The binder, a nanobody, covered a largely helical face of an anti-sigma factor antagonist from Thiorhodovibrio, where hydrophobic side chains lay among serines and basic residues. None of these nanobodies was made or assayed, so every structure and binding effect here is a prediction.

Target sequence, possibly one domain of the protein: MMPSNGQHLDRNTNSMDILVEKQSDALVFVIKGRLDGSTAPRLQEQLISQLAAAPVVILDCAALDYISSAGLRVLLLATKECKKAKRPFGICNLQNEVQEVFKMSGFSSIIGIFDSREQALEKLVPPA

Starting nanobody, numbered sequentially rather than by an antibody scheme: EVQLVESGGGLVQAGGSLRLSCVASGIILESELMAWYRQPPGNERDWVATIVEGVTILADSVKGRFTVSRDNAKNTLYLQMNSLEPEDTATYYCWDGNDKIWGQGTLVTVSS

Backbone model:
Amino acid sequence: MMPSNGQHLDRNTNSMDILVEKQSDALVFVIKGRLDGSTAPRLQEQLISQLAAAPVVILDCAALDYISSAGLRVLLLATKECKKAKRPFGICNLQNEVQEVFKMSGFSSIIGIFDSREQALEKLVPPA
Amino acid sequence: EVQLVESGGGLVQAGGSLRLSCVASGIILESELMAWYRQPPGNERDWVATIVEGVTILADSVKGRFTVSRDNAKNTLYLQMNSLEPEDTATYYCWDGNDKIWGQGTLVTVSS
Repeated sequence: MMPSNGQHLDRNTNSMDILVEKQSDALVFVIKGRLDGSTAPRLQEQLISQLAAAPVVILDCAALDYISSAGLRVLLLATKECKKAKRPFGICNLQNEVQEVFKMSGFSSIIGIFDSREQALEKLVPPA
Repeated sequence: EVQLVESGGGLVQAGGSLRLSCVASGIILESELMAWYRQPPGNERDWVATIVEGVTILADSVKGRFTVSRDNAKNTLYLQMNSLEPEDTATYYCWDGNDKIWGQGTLVTVSS
């Protein structure tokens, strides 16, 4: 059953993981799990702290299972920040259920959405 | 239990203005993902605008002419429509993305 050896449960258990990778001239944020009211602030913090350093930002959402209104707000703010800084920003590998939320909210009409990370890199990263 | 009621539609001349209202009950609009859609006669519903936690986006076809806003005290979402064109003729719907609930719609007719 639950291990009980005198330690407290980790109250910082995340339902979302973020991995940041450099690939070509892009900073790729690999998002796993749920982007909701409890996890969205962490993504916002990481995006904002790194937007100034990266010429291209890509969110890889292959393992993103759920997005709430709070998550959409963060992505919309990131989109606006990247447009203000004239830095390309895109999202790739959306699962069908998450893609439906983007479609119904109109978000897909304002942000670059790509079928794969390779496609996003090709379109957003300038040729050398 | 959750209800959205649109109002403010009507007949207006091209170039005119209308303000649509969407009054919500059973939810608190302030934190919701809310959108306006429209359905032109004989066509499918088209996305018009979205508001999520104070951040708004608009379809390209209405940018510069329409504005979305919210009155939290009245739990009401607004669509201000200016410089109306005959192509804006449609039934306008309010949509709550959290509960996936539609209002009943309000008809806007723009005559040339």

At the outset, the binder's CDR2 lay along the target helix carrying Arg73, Leu76 and Lys80, while CDR1 reached the target's Ser69, Leu72 and Ser105. The binder's Tyr37, Trp95 and Trp102 gathered around the target's Met104. Each design was built on the best so far, the incumbent, and compared with it.

Glutamine in place of Leu33, in CDR1, was predicted to weaken binding greatly. Leucine had rested against the target's Leu72 and Ser105, whereas glutamine hydrogen-bonded to Ser105 and lost Leu72. The new bond was probably poor compensation for putting a polar amide in a hydrophobic spot.

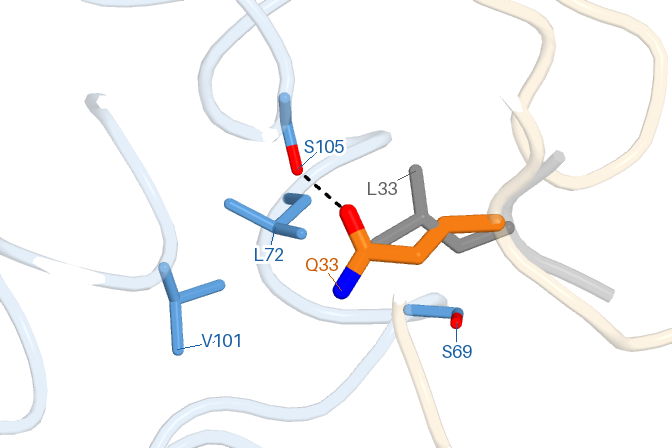
Glutamine in place of Leu33, with the old side chain gray, the new one orange, and the target's Ser69, Leu72, Val101 and Ser105 blue. Dashes in these pictures mark polar contacts in a single prediction; the text counts only contacts that most of the models share.

Methionine in place of Leu33, together with glutamate in place of Val55 in CDR2, left the modelled interaction about as strong as before. Methionine, also nonpolar, kept both of leucine's partners. Glutamate still lay against the target's Arg73 and Leu77, but exchanged valine's contact with Leu76 for a salt bridge to Lys80. The gain and loss may have cancelled, and the starting design remained the incumbent.

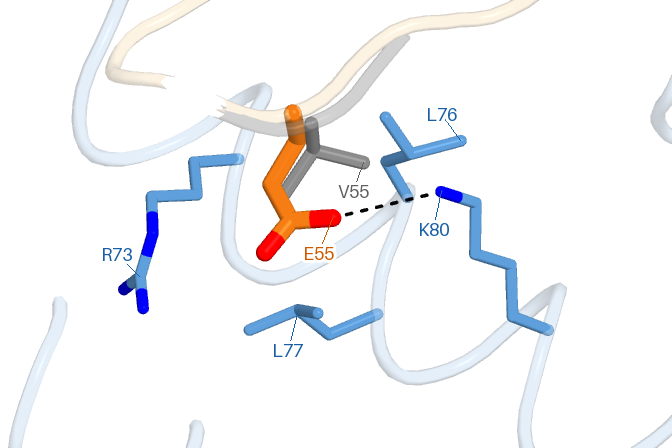
Glutamate in place of Val55, with the target's Arg73, Leu76, Leu77 and Lys80.

With asparagine in place of Ser31, in CDR1, predicted binding was essentially unchanged. Both residues bonded to the target's Ser69 through their backbone, which may explain why the side chain mattered little. The binder's Glu53 gained a hydrogen bond to the backbone of the target's Ala70, but the substitution was not kept.

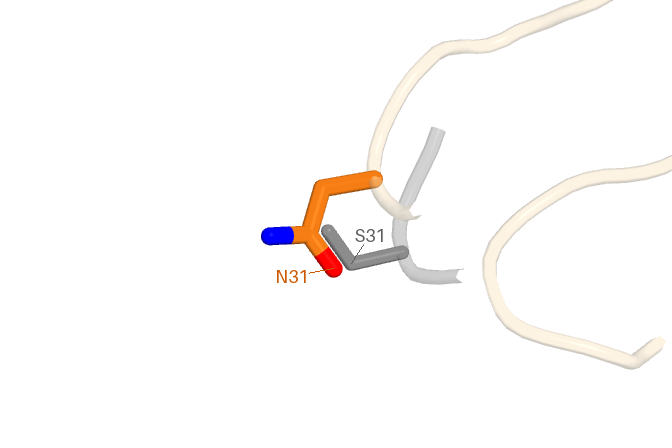
Asparagine in place of Ser31, with no target residue near enough to be drawn.

Phenylalanine in place of Leu33 was computed to be neutral and was set aside. The ring preserved contact with the target's Leu72 and Ser105 and also reached Val101. This site seemed to care more about nonpolar character than exact shape.

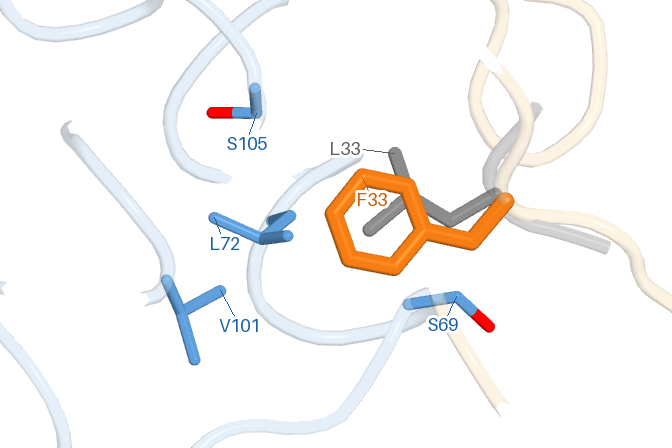
Phenylalanine in place of Leu33, with the target's Ser69, Leu72, Val101 and Ser105.

Aspartate in place of Val52, in CDR2, was predicted to destabilize the complex severely. Valine had nestled against the target's Ser69 and Arg73, but the variant could not be placed reliably, so its contacts were unknown. Stripping water from a carboxylate in such close quarters may have been costly, even beside an arginine.

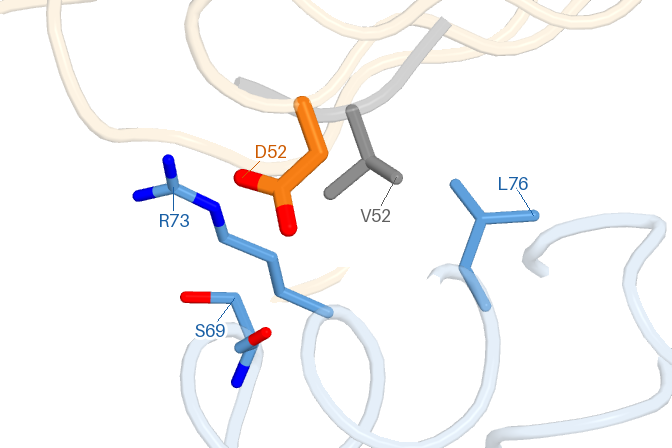
Aspartate in place of Val52, with the target's Ser69, Arg73 and Leu76.

Two CDR2 substitutions, methionine in place of Thr50 and asparagine in place of Glu53, made the modelled interaction much weaker. Threonine had hydrogen-bonded to the backbone of the target's Ser105, and glutamate had touched Ala70 and Arg73, bonding to the latter through its own backbone. No dependable pose emerged for the variant. Methionine lacks threonine's hydroxyl, a plausible liability, but the two effects could not be separated.

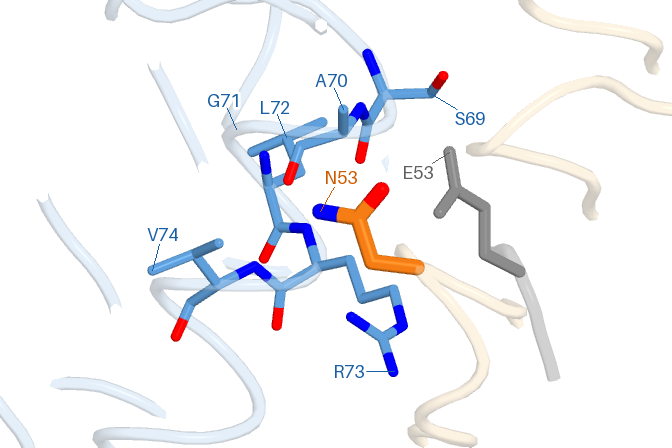
Asparagine in place of Glu53, laid onto the earlier design's pose, with the target's Ser69, Ala70 and Arg73 among the residues drawn.

Leucine in place of Gly97, in CDR3, was predicted to boost binding, and this design became the incumbent. Glycine had made no lasting contact, while leucine reached the target's Ser69 and Val101, probably filling vacant space with nonpolar surface. Elsewhere, the backbone of the binder's Leu33 bonded to Ser69 and its Val55 met the target's Lys80, although framework residue Trp47 lost its hold on the target's Ser105.

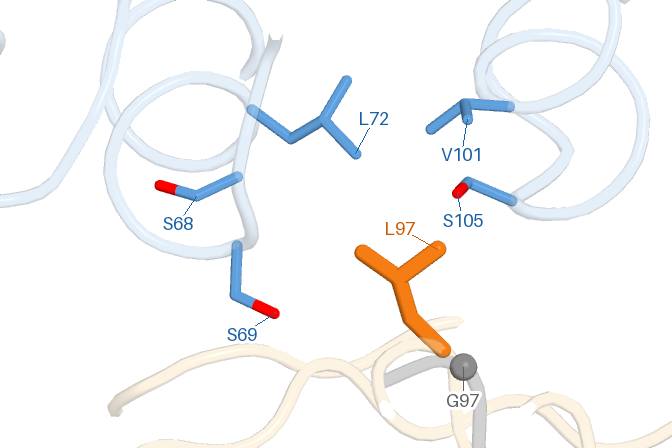
Leucine in place of Gly97, with the target's Ser68, Ser69, Leu72, Val101 and Ser105.

Glutamate in place of Ser31, combined with phenylalanine in place of Trp95 in CDR3, was computed to be strongly unfavorable. Position 31 only grazed the target's Ser69 either way, and phenylalanine still met Met104, but the pose shifted. The binder's Trp47 and Leu97 moved onto the target's Ser105, while Leu33 lost Ser105 and its bond to Ser69, and Trp47 left Ser109. The smaller ring may have seated the binder differently, though neither substitution was tried alone.

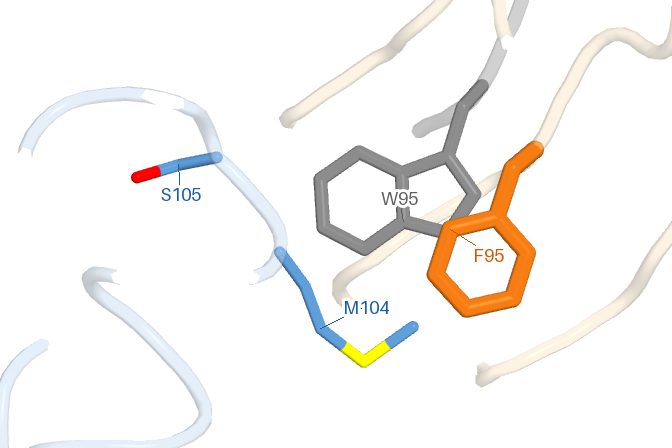
Phenylalanine in place of Trp95, with the target's Met104 and Ser105.

The modelled interaction got stronger with threonine in place of Glu32 in CDR1 and aspartate in place of Gly54 in CDR2, and both were carried forward. Threonine, like the glutamate, merely brushed the target's Ser69. Aspartate formed a salt bridge with the target's Arg73 where glycine had offered no stable contact, while the binder's Val55 lost touch with Lys80. The charge pairing was the visible gain, but removing the acid at position 32 could also have contributed.

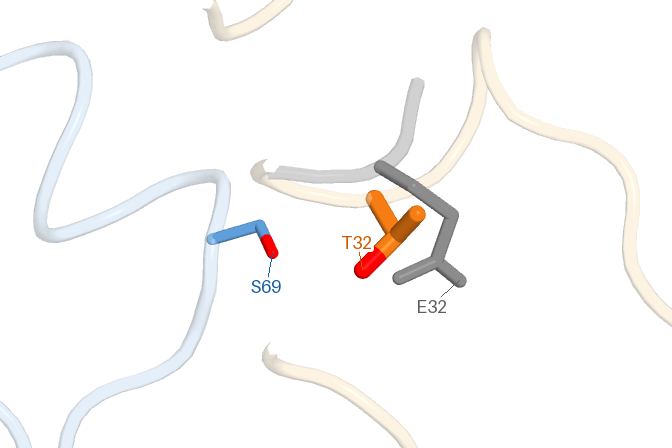
Threonine in place of Glu32, with the target's Ser69.

Valine in place of Ala35 in CDR1, along with phenylalanine in place of Lys100 in CDR3, was predicted to diminish binding sharply. Alanine had skimmed the target's Met104, and valine skimmed Ser105 as well. Lysine had scarcely reached the target's Val101, whereas phenylalanine settled against Met104. The binder's Leu97 moved from Ser69 toward Met104 and Ser105, and hydrogen bonds from its Leu33 to Ser69 and its Tyr37 to the target's Lys103 backbone disappeared. The added bulk may have disturbed an already well-filled region.

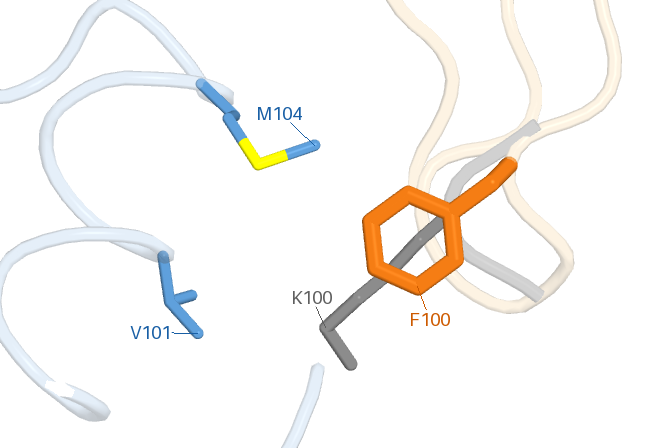
Phenylalanine in place of Lys100, with the target's Val101 and Met104.

Isoleucine in place of Val52 and methionine in place of Ile57, both in CDR2, were together predicted to weaken binding. Isoleucine added the target's Leu72 to valine's partners, Ser69 and Arg73. Methionine retained the target's Leu76 and Ile110 but lost Lys80. Both substitutions preserved hydrophobicity, so shape was the likelier problem, at either position.

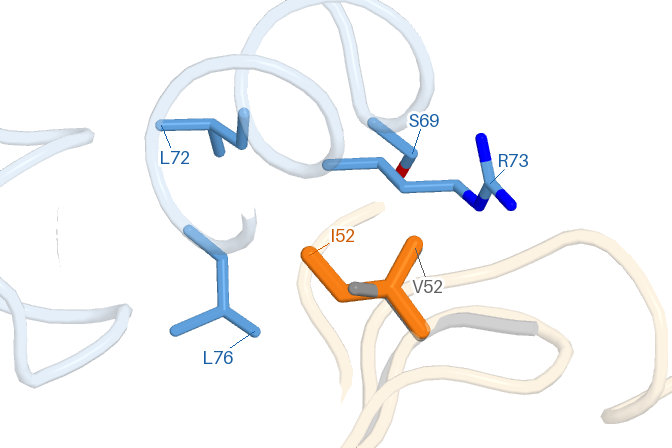
Isoleucine in place of Val52, with the target's Ser69, Leu72, Arg73 and Leu76.

Pairing isoleucine in place of Val52 with leucine in place of Asp54 was predicted to destabilize the complex greatly. This time isoleucine touched the target's Leu72 and Arg73 but lost Ser69. Leucine gave up the salt bridge to Arg73 and found no regular partner. Isoleucine's recurrence suggested that position 52 had little spare room, and an unengaged hydrophobic residue at 54 may have added to the cost.

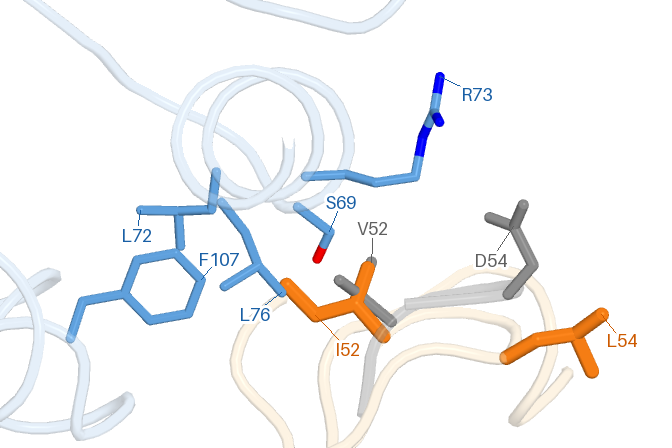
Isoleucine in place of Val52 and leucine in place of Asp54, with the target's Ser69, Leu72, Arg73, Leu76 and Phe107.

Phenylalanine in place of Glu53, with tryptophan in place of Val55, made the modelled interaction far weaker. Phenylalanine stayed against the target's Arg73 but could not keep the salt bridge that glutamate made in the incumbent. Tryptophan touched the target's Leu76 and Lys80, abandoning Arg73 and Leu77. The binder's Ile57 gained the target's Phe107, but its Trp47 lost Ser109 and Ile110, and its Tyr37 lost the bond to Lys103. The large rings probably kept CDR2 from seating properly.

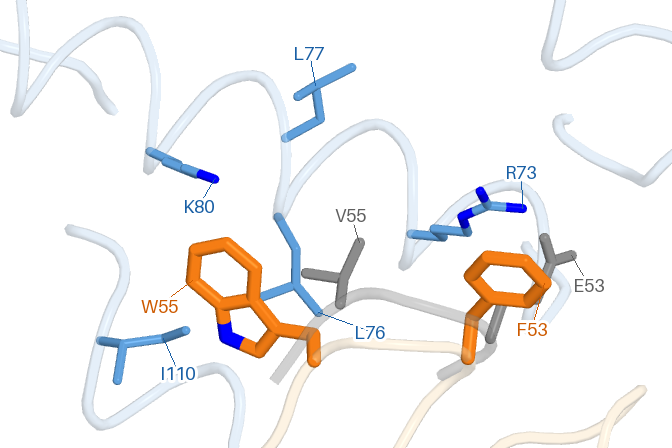
Tryptophan in place of Val55 and phenylalanine in place of Glu53, with the target's Arg73, Leu76, Leu77, Lys80 and Ile110.

Glycine in place of Glu53 and tyrosine in place of Leu58, both in CDR2, were predicted to strengthen binding, giving a new incumbent. The contacts did not explain this. Glycine lost the salt bridge and only grazed the target's Arg73, neither residue at 58 engaged the target consistently, and the binder's Tyr37 lost its bond to the Lys103 backbone. A more comfortable loop conformation was one possibility.

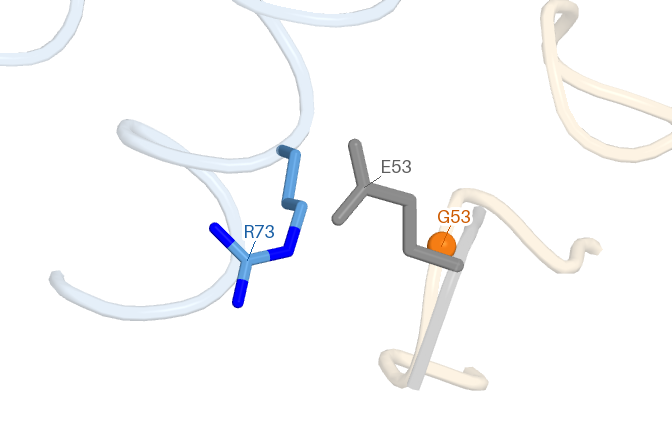
Glycine in place of Glu53, with the target's Arg73.

Aspartate in place of Ser31 made no appreciable difference to predicted binding and was not adopted. Both side chains sat at the fringe, hardly meeting the target's Ser69, which probably left the charge free to face water.

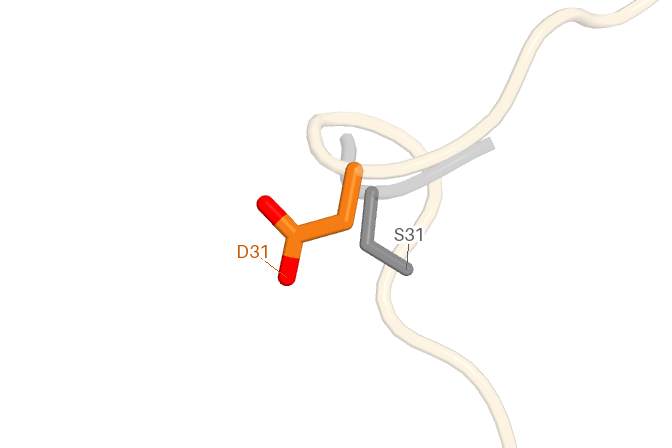
Aspartate in place of Ser31, with no target residue near enough to be drawn.

Restoring glycine in place of Asp54, with aspartate in place of Ile57, was computed to be roughly neutral, so the incumbent stood. The salt bridge to the target's Arg73 vanished, but the binder's Gly53 bonded to that arginine through its backbone, and Tyr37 regained its bond to the target's Lys103. Aspartate kept isoleucine's contacts with the target's Leu76 and Ile110. The new bonds may have offset the loss, suggesting that the salt bridge was replaceable.

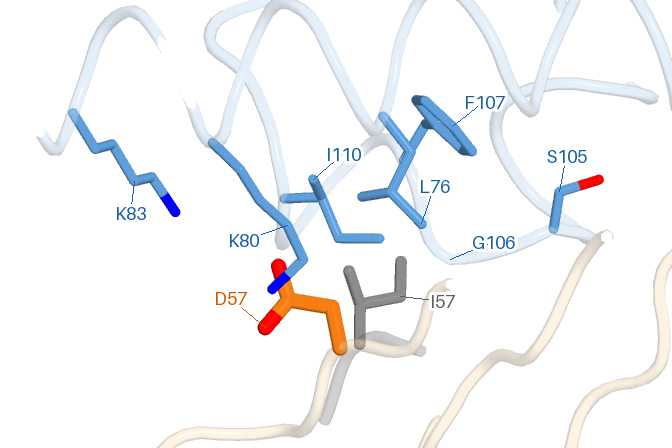
Aspartate in place of Ile57, with the target's Leu76, Lys80, Phe107 and Ile110 among the residues drawn.

The best design overall carried Thr32, Gly53, Asp54, Tyr58 and Leu97. It was predicted to bind far more strongly than the starting nanobody, and its interface was modelled with confidence.

Final sequence: EVQLVESGGGLVQAGGSLRLSCVASGIILESTLMAWYRQPPGNERDWVATIVGDVTIYADSVKGRFTVSRDNAKNTLYLQMNSLEPEDTATYYCWDLNDKIWGQGTLVTVSS

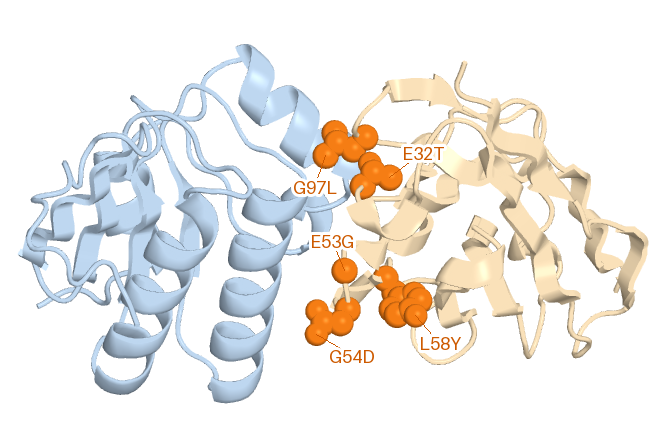
The final complex, with the target pale blue, the binder pale orange, and side chains that differ from the start as orange spheres.

The predictions favored a binder that covered the target's Leu72 and Val101 with nonpolar side chains: leucine at binder position 97, the only substitution shown to help on its own, and leucine, methionine or phenylalanine at 33. Around the target's Met104, they favored keeping the binder's Tyr37, Trp95 and Trp102, with Trp47 against the target's Gly106, Ser109 and Ile110. The binder's Thr50 supplied a hydroxyl to the Ser105 backbone, and the backbone of its Thr56 bonded to the target's Lys80.

Along the target's Arg73 helix, the preference was for compact side chains, with valine at binder positions 52 and 55, glycine at 53 (tested only alongside Tyr58), and aspartate at 54 as a partner for the arginine, though not an indispensable one. Position 57 could take isoleucine or, alongside Gly54, aspartate, and position 31 accepted small polar residues. The clearest things to avoid were glutamine at 33 and aspartate at 52. On evidence from paired substitutions only, the predictions also disfavored enlarging Val52, putting aromatic rings at 53 and 55, shrinking Trp95, and adding bulk near the target's Met104.